User: The target is a TIGR02391 family protein from Actinomycetes: MIELPPRTAPVRRLSFEGLHPAVAEASADLFADGHFSRAVNEAFKLIEVRVRDLLGSETSGTKLMDEAFGGKAPRLNIPGHEGRSGQDEQTGFHAIFRGAMLGICNPGAHELVVEQDAQEALEYVALASLLHRRLDSSTAES

The starting antibody Fv, numbered sequentially along each chain, is: VH: QVQLQESGPGLVKPSETLSLTCTVSGGSINVDTVFWTWIRQSPGKGLEWIGHITYNGRTHYNPSLKSRLTISIDTSKTQFSLKLSSVTAADTAIYYCVRRLLIGSKQIWGQGTMVTVSS VL: DIQMTQSPSSLSASVGDRVTITCQASQDIRDDLNWYQQKPGKAPKLLIYDASYLRTGVPSRFSGSGSGTDFTFTISSLQPEDIATYFCQHSGLRYNAFGGGTKVEIK

A model of the two together, with the target as the first chain:
């Protein structure tokens, strides 16, 4: 009993199969062809498009994320714990969405790094996948 | 591989309703970030976006057609459809169904179907 | 409504020539502009998306530039297989509009 063999299902390698379907649709072929910076950009630009669609807004970038997740009465609410923990989750994801538009949707900010490191590019794409899943679970207007 | 095929009558009388169906094969229609799109092409107006629908039923229509237009989706049949009422000769065109993301390079076009509006 | 004005409506050039096509949007559309090639009897084929990015498999002689309202499509060295009609498209979430097209022929 002390040293049982590992259970059968090892932790799966990070792959597009396990990521959000929107990310796979937008980026998998680009990634497979070695277009890593474009694969990252497509996945994050699609987040912006989805948020704009959910709001019916014409804004973009960080202003769009502030309109969506910020303020006293956010238009999109991240599901979470009640009370202060839920407020912290909302504030935290507002900052993450805002920062992704500012720091990742600008191709020059990451282009050289991800072009030479497929693992890092895949990590960026995985972050986009997480944000797409948070959008799936978000609710419009409280 | 995902393939799209338009189907419907090739001839429609003026004032009647044009009805087309796009059948999607080789893949799922219930992908949230895909816009199931209708586009037409006529000698007089060139290429014209008609509108699109997502798998959960959200639509956007060309304002010039909105009052006569319904786009719908049937996920159980892997189909989406177009209805355009009160047609005139100006609605004569090749009609394409298109699978696209709003951004990015992934697009799949049907072959197109010719619809003539004539008495 | 956003209108796309494409110029010229047709052109004729020799193999090896540089070809330039322009599109003007009636208002700022950022980089939400695509370029398509259409050959007779075929559906349009996407060549360039988001104003400047080549679709995978499109030859490098094709390029696009611009943002806001003024956009340019260039074929750096025209080839016989490039005979086609080319279209710009504003591809917005709630509205899409195509330019009038440019028919490109070989002298």
């Amino acid at each position: 009993m002390i040293e049982l063999p590992p259970r059968t299902a090892p932790v799966r390698r990070l792959s597009f199969e396990g990521l959000h379907p929107a990310v796979a649709e937008a980026s998998a072929d680009l990634f497979a062809d070695g277009h890593f910076s474009r694969a990252v950009n497509e996945a994050f630009k699609l987040i912006e498009v989805r948020v704009r669609d959910l709001l019916g807004s014409e804004t973009s970038g960080t202003k769009l994320m502030d309109e969506a997740f910020g303020g006293k009465a956010p238009r999109l609410n991240i599901p979470g714990h009640e009370g202060r923990s839920g407020q912290d989750e909302q504030t935290g994801f507002h900052a993450i969405f805002r920062g992704a538009m500012l720091g990742i949707c600008n191709p020059g900010a990451h282009e050289l790094v991800v072009e030479q490191d497929a693992q890092e590019a895949l990590e960026y794409v995985a972050l986009a996948s997480l944000l797409h899943r948070r959008l799936d679970s978000s609710t419009a207007e409280s | 591989q995902v393939q799209l095929q338009e189907s419907g009558p090739g001839l429609v009388k003026p004032s009647e309703t044009l009805s087309l169906t796009c059948t999607v094969s080789g893949g799922s229609i219930n992908v949230d970030t895909v816009f199931w799109t209708w586009i037409r092409q006529s000698p007089g107006k060139g290429l014209e976006w008609i509108g699109h629908i997502t798998y959960n039923g959200r639509t956007h229509y060309n304002p010039s057609l909105k009052s006569r237009l319904t786009i719908s989706i049937d996920t159980s049949k892997t189909q989406f459809s177009l209805k355009l009422s009160s047609v005139t000769a100006a609605d004569t065109a090749i009609y394409y169904c298109v699978r696209r993301l709003l951004i990015g390079s992934k697009q799949i076009w049907g072959q197109g179907t010719m619809v003539t509006v004539s008495s | 409504d956003i209108q796309m004005t494409q110029s010229p409506s047709s052109l004729s050039a020799s193999v090896g020539d540089r070809v330039t096509i322009t599109c003007q949007a009636s208002q700022d559309i950022r980089d939400d502009l695509n370029w398509y090639q259409q050959k007779p009897g075929k559906a349009p084929k996407l060549l360039i998306y988001d104003a400047s990015y080549l679709r995978t498999g499109v030859p490098s002689r094709f390029s696009g530039s611009g943002s806001g309202t003024d956009f340019t499509f260039t074929i750096s060295s025209l080839q016989p297989e490039d005979i086609a009609t080319y279209f710009c498209q504003h591809s917005g979430l709630r509205y899409n509009a195509f330019g009038g097209g440019t028919k490109v022929e070989i002298k």

Reply: All structures and outcomes here are computed predictions, untested by experiment.

User: In the first step, is VL Y53->F predicted to be tolerated without loss of affinity?

Reply: Yes, with predicted affinity about unchanged. This CDR-L2 tyrosine rests against target R38 and hydrogen-bonds to it. Phenylalanine keeps the ring contact without the bond, suggesting that the hydroxyl adds little. The starting design remains the running best.

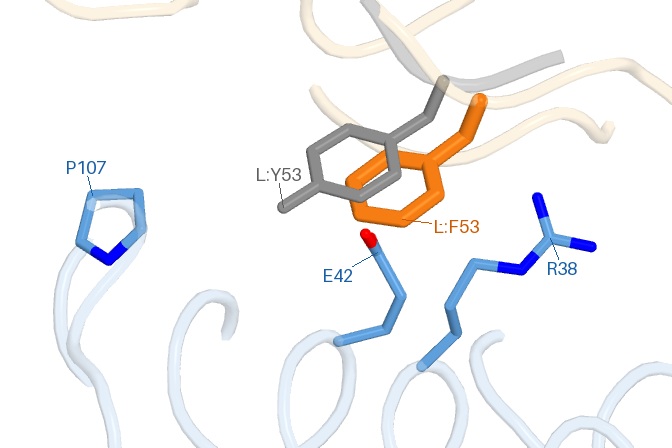
VL Y53->F beside target R38, E42 and P107, with the old side chain gray, the new one orange and target residues blue. The close-ups each come from a single predicted structure, whose polar contacts are dashed; the discussion ignores those that don't recur across predictions.

User: How does VL R30->G affect the modelled thermodynamic favourability of binding?

Reply: It is predicted to go down, so R30 stays. This CDR-L1 arginine lies near target R52, another positive charge, yet with glycine the complex cannot be placed reliably. The contacts do not explain the loss.

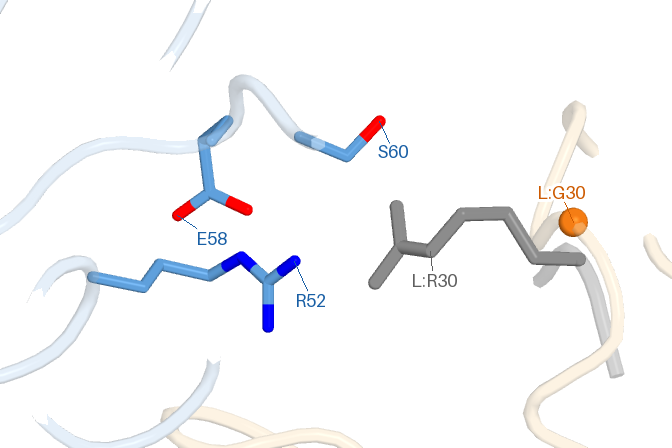
VL R30->G with target R52, E58 and S60.

User: Is VH L101->R an expected upgrade over the running best for binding?

Reply: No, it's a predicted downgrade and is dropped. The CDR-H3 leucine lies against target E25 and A26. Arginine might seem a partner for that glutamate, but it yields no dependable binding arrangement. Its long, charged side chain may fit poorly against this helix.

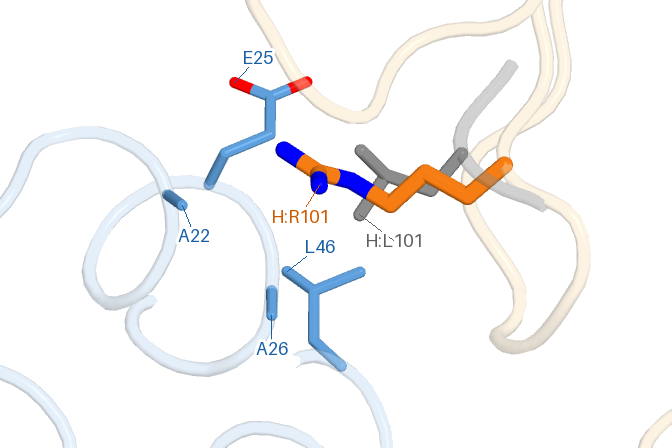
VH L101->R with target A22, E25, A26 and L46.

User: What's VH R58->D likely to do to binding?

Reply: It is predicted to diminish it greatly, so R58 stays. This CDR-H2 arginine touches target D53 and forms a salt bridge with it. The aspartate variant has no trustworthy structure, but replacing an attraction with two facing negative charges is a plausible cause.

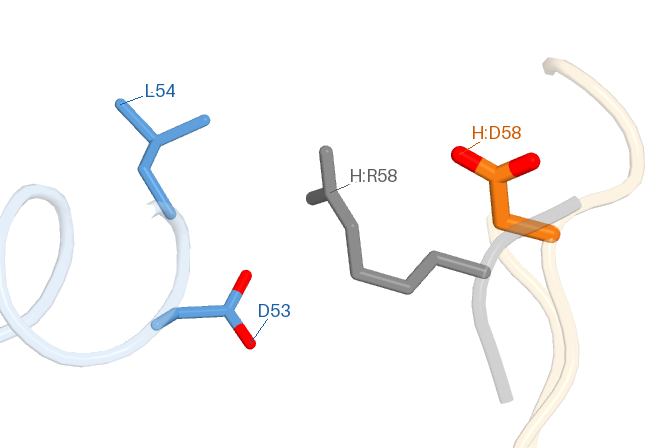
VH R58->D with target D53 and L54.

User: Is VH T33->Y tolerated without loss of predicted affinity?

Reply: Yes, and predicted affinity even improves, making this the running best. In CDR-H1, threonine touches target A22, L46 and R50. Tyrosine keeps those contacts and extends to H20, P21 and E25. Elsewhere, VH F35 meets target D53, while VL D32 loses its salt bridge to target K45. The ring probably helps by covering more surface.

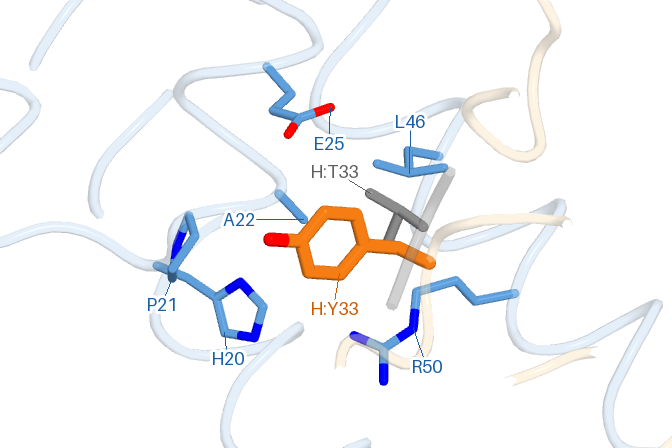
VH T33->Y with target H20, P21, A22, E25, L46 and R50.

User: How is the computed favourability of binding affected by VH Y33->K?

Reply: It goes down sharply in the predictions, so Y33 is kept. Tyrosine spreads across the target patch around A22, L46 and R50, whereas lysine leaves the binding geometry uncertain. It lacks the broad ring and may bring a positive charge too near R50.

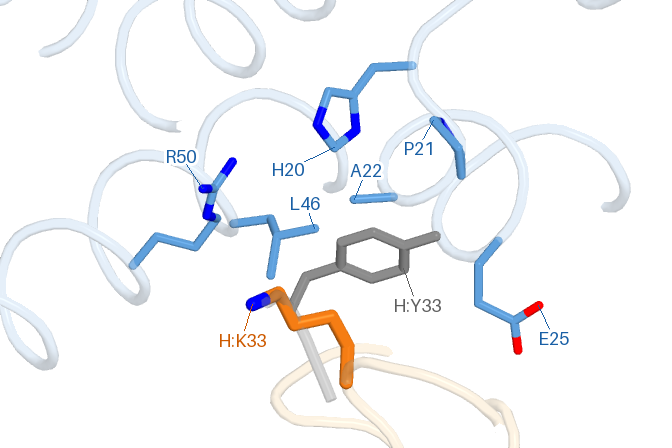
VH Y33->K with target H20, P21, A22, E25, L46 and R50.

User: Is VH R58->L a predicted upgrade over the running best?

Reply: No, it's a large predicted downgrade and is set aside. Leucine cannot make the salt bridge to target D53, and no reliable complex emerges. Since neutral and acidic replacements both fare badly, the positive charge itself probably matters.

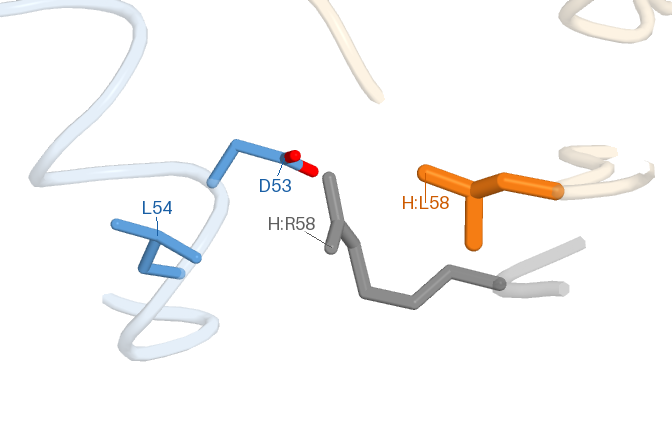
VH R58->L with target D53 and L54.

User: What's VL L93->F likely to do to binding?

Reply: Next to nothing is predicted, so the running best stands. The CDR-L3 leucine touches target V49, R52 and D53, and phenylalanine retains R52 and D53. VH F35 gains contact with target V49, VH L101 meets target L46, and VH R58 hydrogen-bonds to the target D53 backbone. Meanwhile, VH L102 and I103 let go of target V49, and L102 also leaves target R50. These shifts may cancel out.

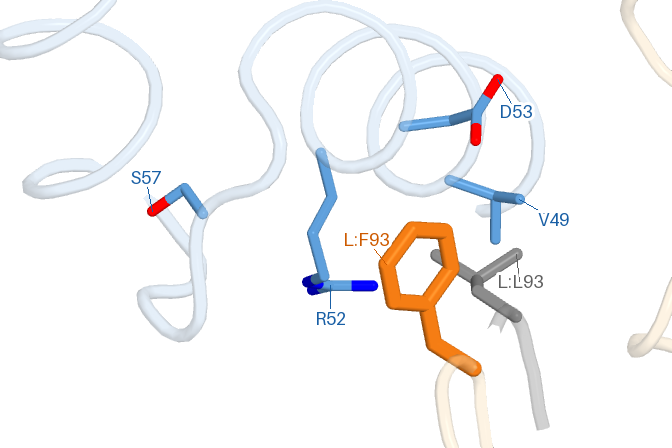
VL L93->F with target V49, R52, D53 and S57.

User: In the next step, is VH D32->K tolerated without loss of modelled affinity?

Reply: No, modelled affinity falls, and the substitution is dropped. The CDR-H1 aspartate forms a salt bridge with target R50, while lysine instead hydrogen-bonds to the backbone of target D136. VL D32 and D50 gain salt bridges to target K45 and R38 respectively, and VL L93 loses contact with target V49. A long, positive side chain near R50 may outweigh the gains.

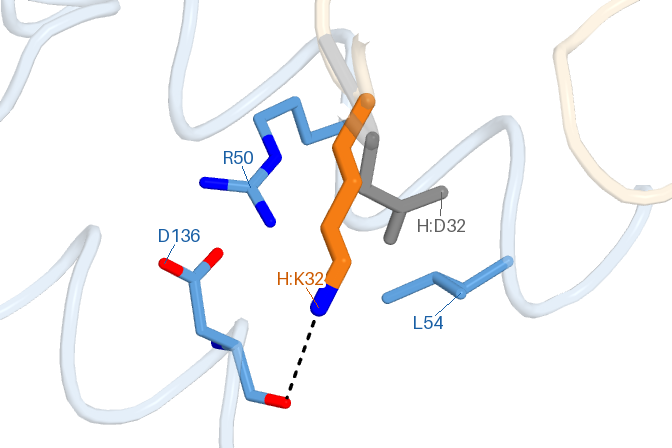
VH D32->K with target R50, L54 and D136.

User: What happens to the predicted thermodynamic favourability of binding with VH K106->L?

Reply: It is predicted to drop steeply, so K106 stays. This CDR-H3 lysine makes a salt bridge with target D29, whereas leucine just leans on target E25. A hydrocarbon side chain seems a poor replacement for charge pairing on this acidic stretch.

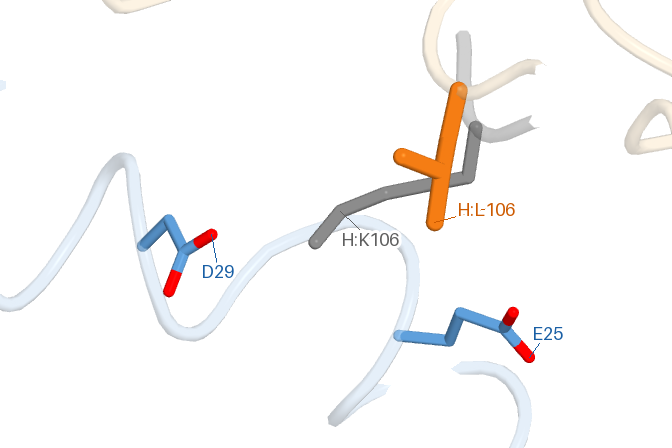
VH K106->L with target E25 and D29.

User: Is VH D32->G an expected upgrade for binding?

Reply: Yes, it's a predicted upgrade and joins Y33 in the running best. The salt bridge to target R50 gives way to a hydrogen bond from the glycine backbone. VH Y33 gains a hydrogen bond to target E25, VH R58 gains one to the target D53 backbone, and VL R30 no longer sits near target R52. Glycine's small size and flexibility may let the loop settle in a way that neither aspartate nor lysine allows.

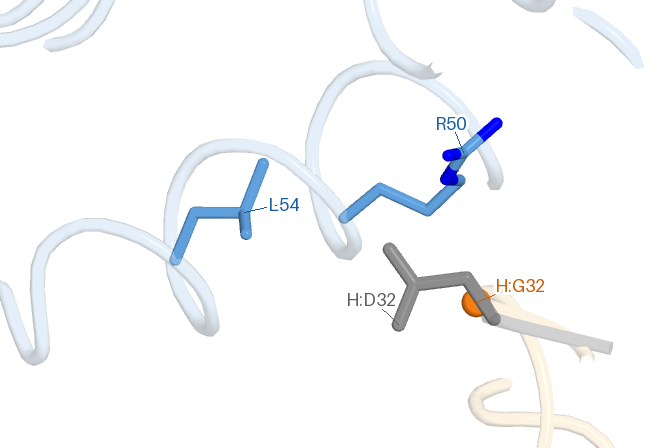
VH D32->G with target R50 and L54.

User: What's VH L101->V likely to do to binding?

Reply: It is expected to diminish it greatly, so L101 is retained. Valine keeps the contact with target E25 and adds L46, but VH L102 loses touch with target D53, and VL D50 loses its salt bridge to target K45. With arginine also unfavourable, leucine's particular shape may be what seats this loop.

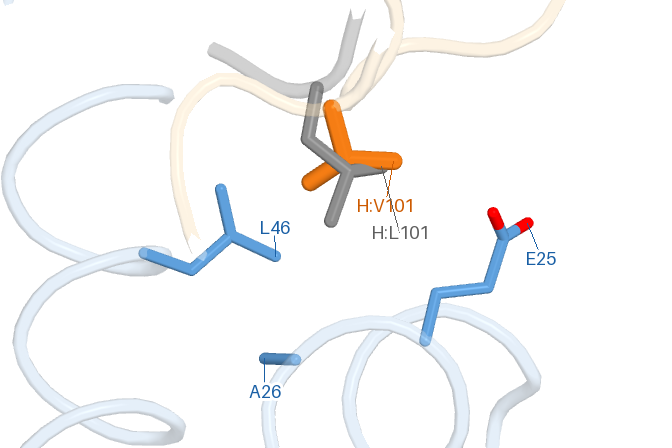
VH L101->V with target E25, A26 and L46.

User: Is VH I103->T tolerated without loss of computed affinity?

Reply: Yes, computed affinity even rises, and the substitution enters the running best. In CDR-H3, isoleucine contacts target E42, K45, L46 and V49, and threonine keeps all but E42. VH L101 now touches target A26, VH K106 hydrogen-bonds to that residue's backbone, and VL T56 hydrogen-bonds to target D29, although VH Y33 loses its hold on target E25. A smaller, polar side chain may suit this partly charged surface and let neighbouring residues move closer.

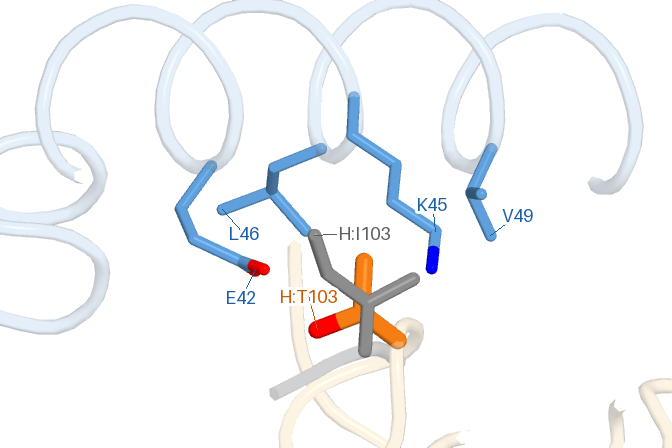
VH I103->T with target E42, K45, L46 and V49.

User: How does VH Y33->M affect the modelled favourability of binding?

Reply: It is essentially unaffected in the predictions, so Y33 stays. Tyrosine covers target H20, P21, A22, L46 and R50, while methionine touches only R50. VH G32 loses its hydrogen bond, and VH F35 and L101 part from target D53 and A26 respectively. In possible compensation, VL D31 forms a salt bridge with target K45, and VL R30 hydrogen-bonds to the target E58 backbone, despite again approaching target R52. The ring is apparently not essential.

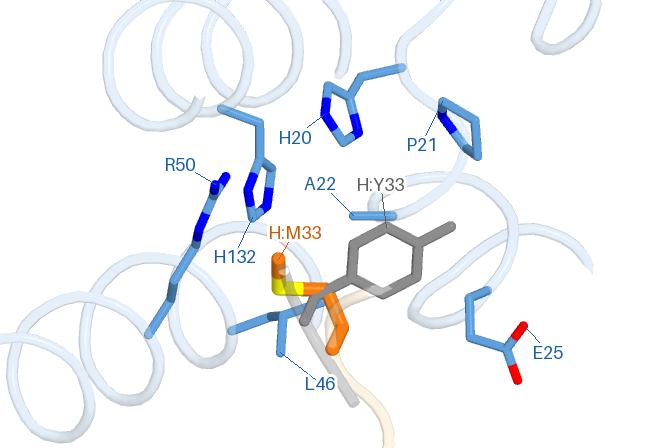
VH Y33->M with target H20, P21, A22, E25, L46, R50 and H132.

User: Which design is best overall?

Reply: The one carrying VH D32->G, T33->Y and I103->T, which is predicted to bind far better than the start: VH: QVQLQESGPGLVKPSETLSLTCTVSGGSINVGYVFWTWIRQSPGKGLEWIGHITYNGRTHYNPSLKSRLTISIDTSKTQFSLKLSSVTAADTAIYYCVRRLLTGSKQIWGQGTMVTVSS VL: DIQMTQSPSSLSASVGDRVTITCQASQDIRDDLNWYQQKPGKAPKLLIYDASYLRTGVPSRFSGSGSGTDFTFTISSLQPEDIATYFCQHSGLRYNAFGGGTKVEIK

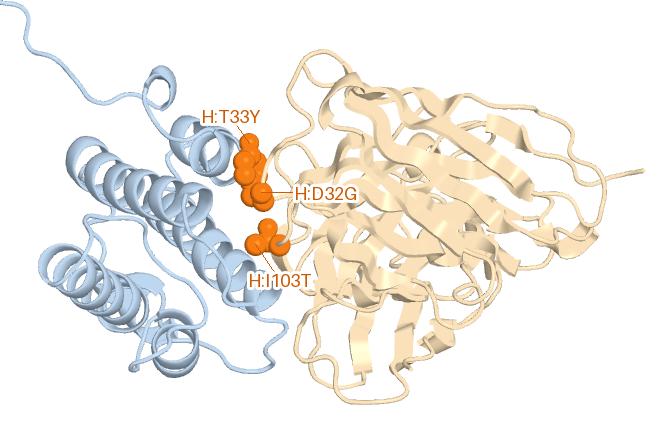
The whole final complex, with the target pale blue, the binder pale orange and side chains that differ from the start as orange spheres.

User: What does this target want from a binder?

Reply: The predictions favour positive side chains facing the aspartates on its helices, with VH R58 at target D53 and VH K106 at target D29. In CDR-H3, they favour leucine at VH 101 against target E25 and A26, and threonine over isoleucine at VH 103 against target K45, L46 and V49. Near target R50, they favour glycine at VH 32 and a large, uncharged residue at VH 33, where tyrosine and methionine do about equally well. VL 53 and VL 93 each accept phenylalanine without benefit.

They argue against lysine at VH 32 or 33, removing the positive charge at VH 58 or 106, arginine or valine at VH 101, and glycine at VL 30.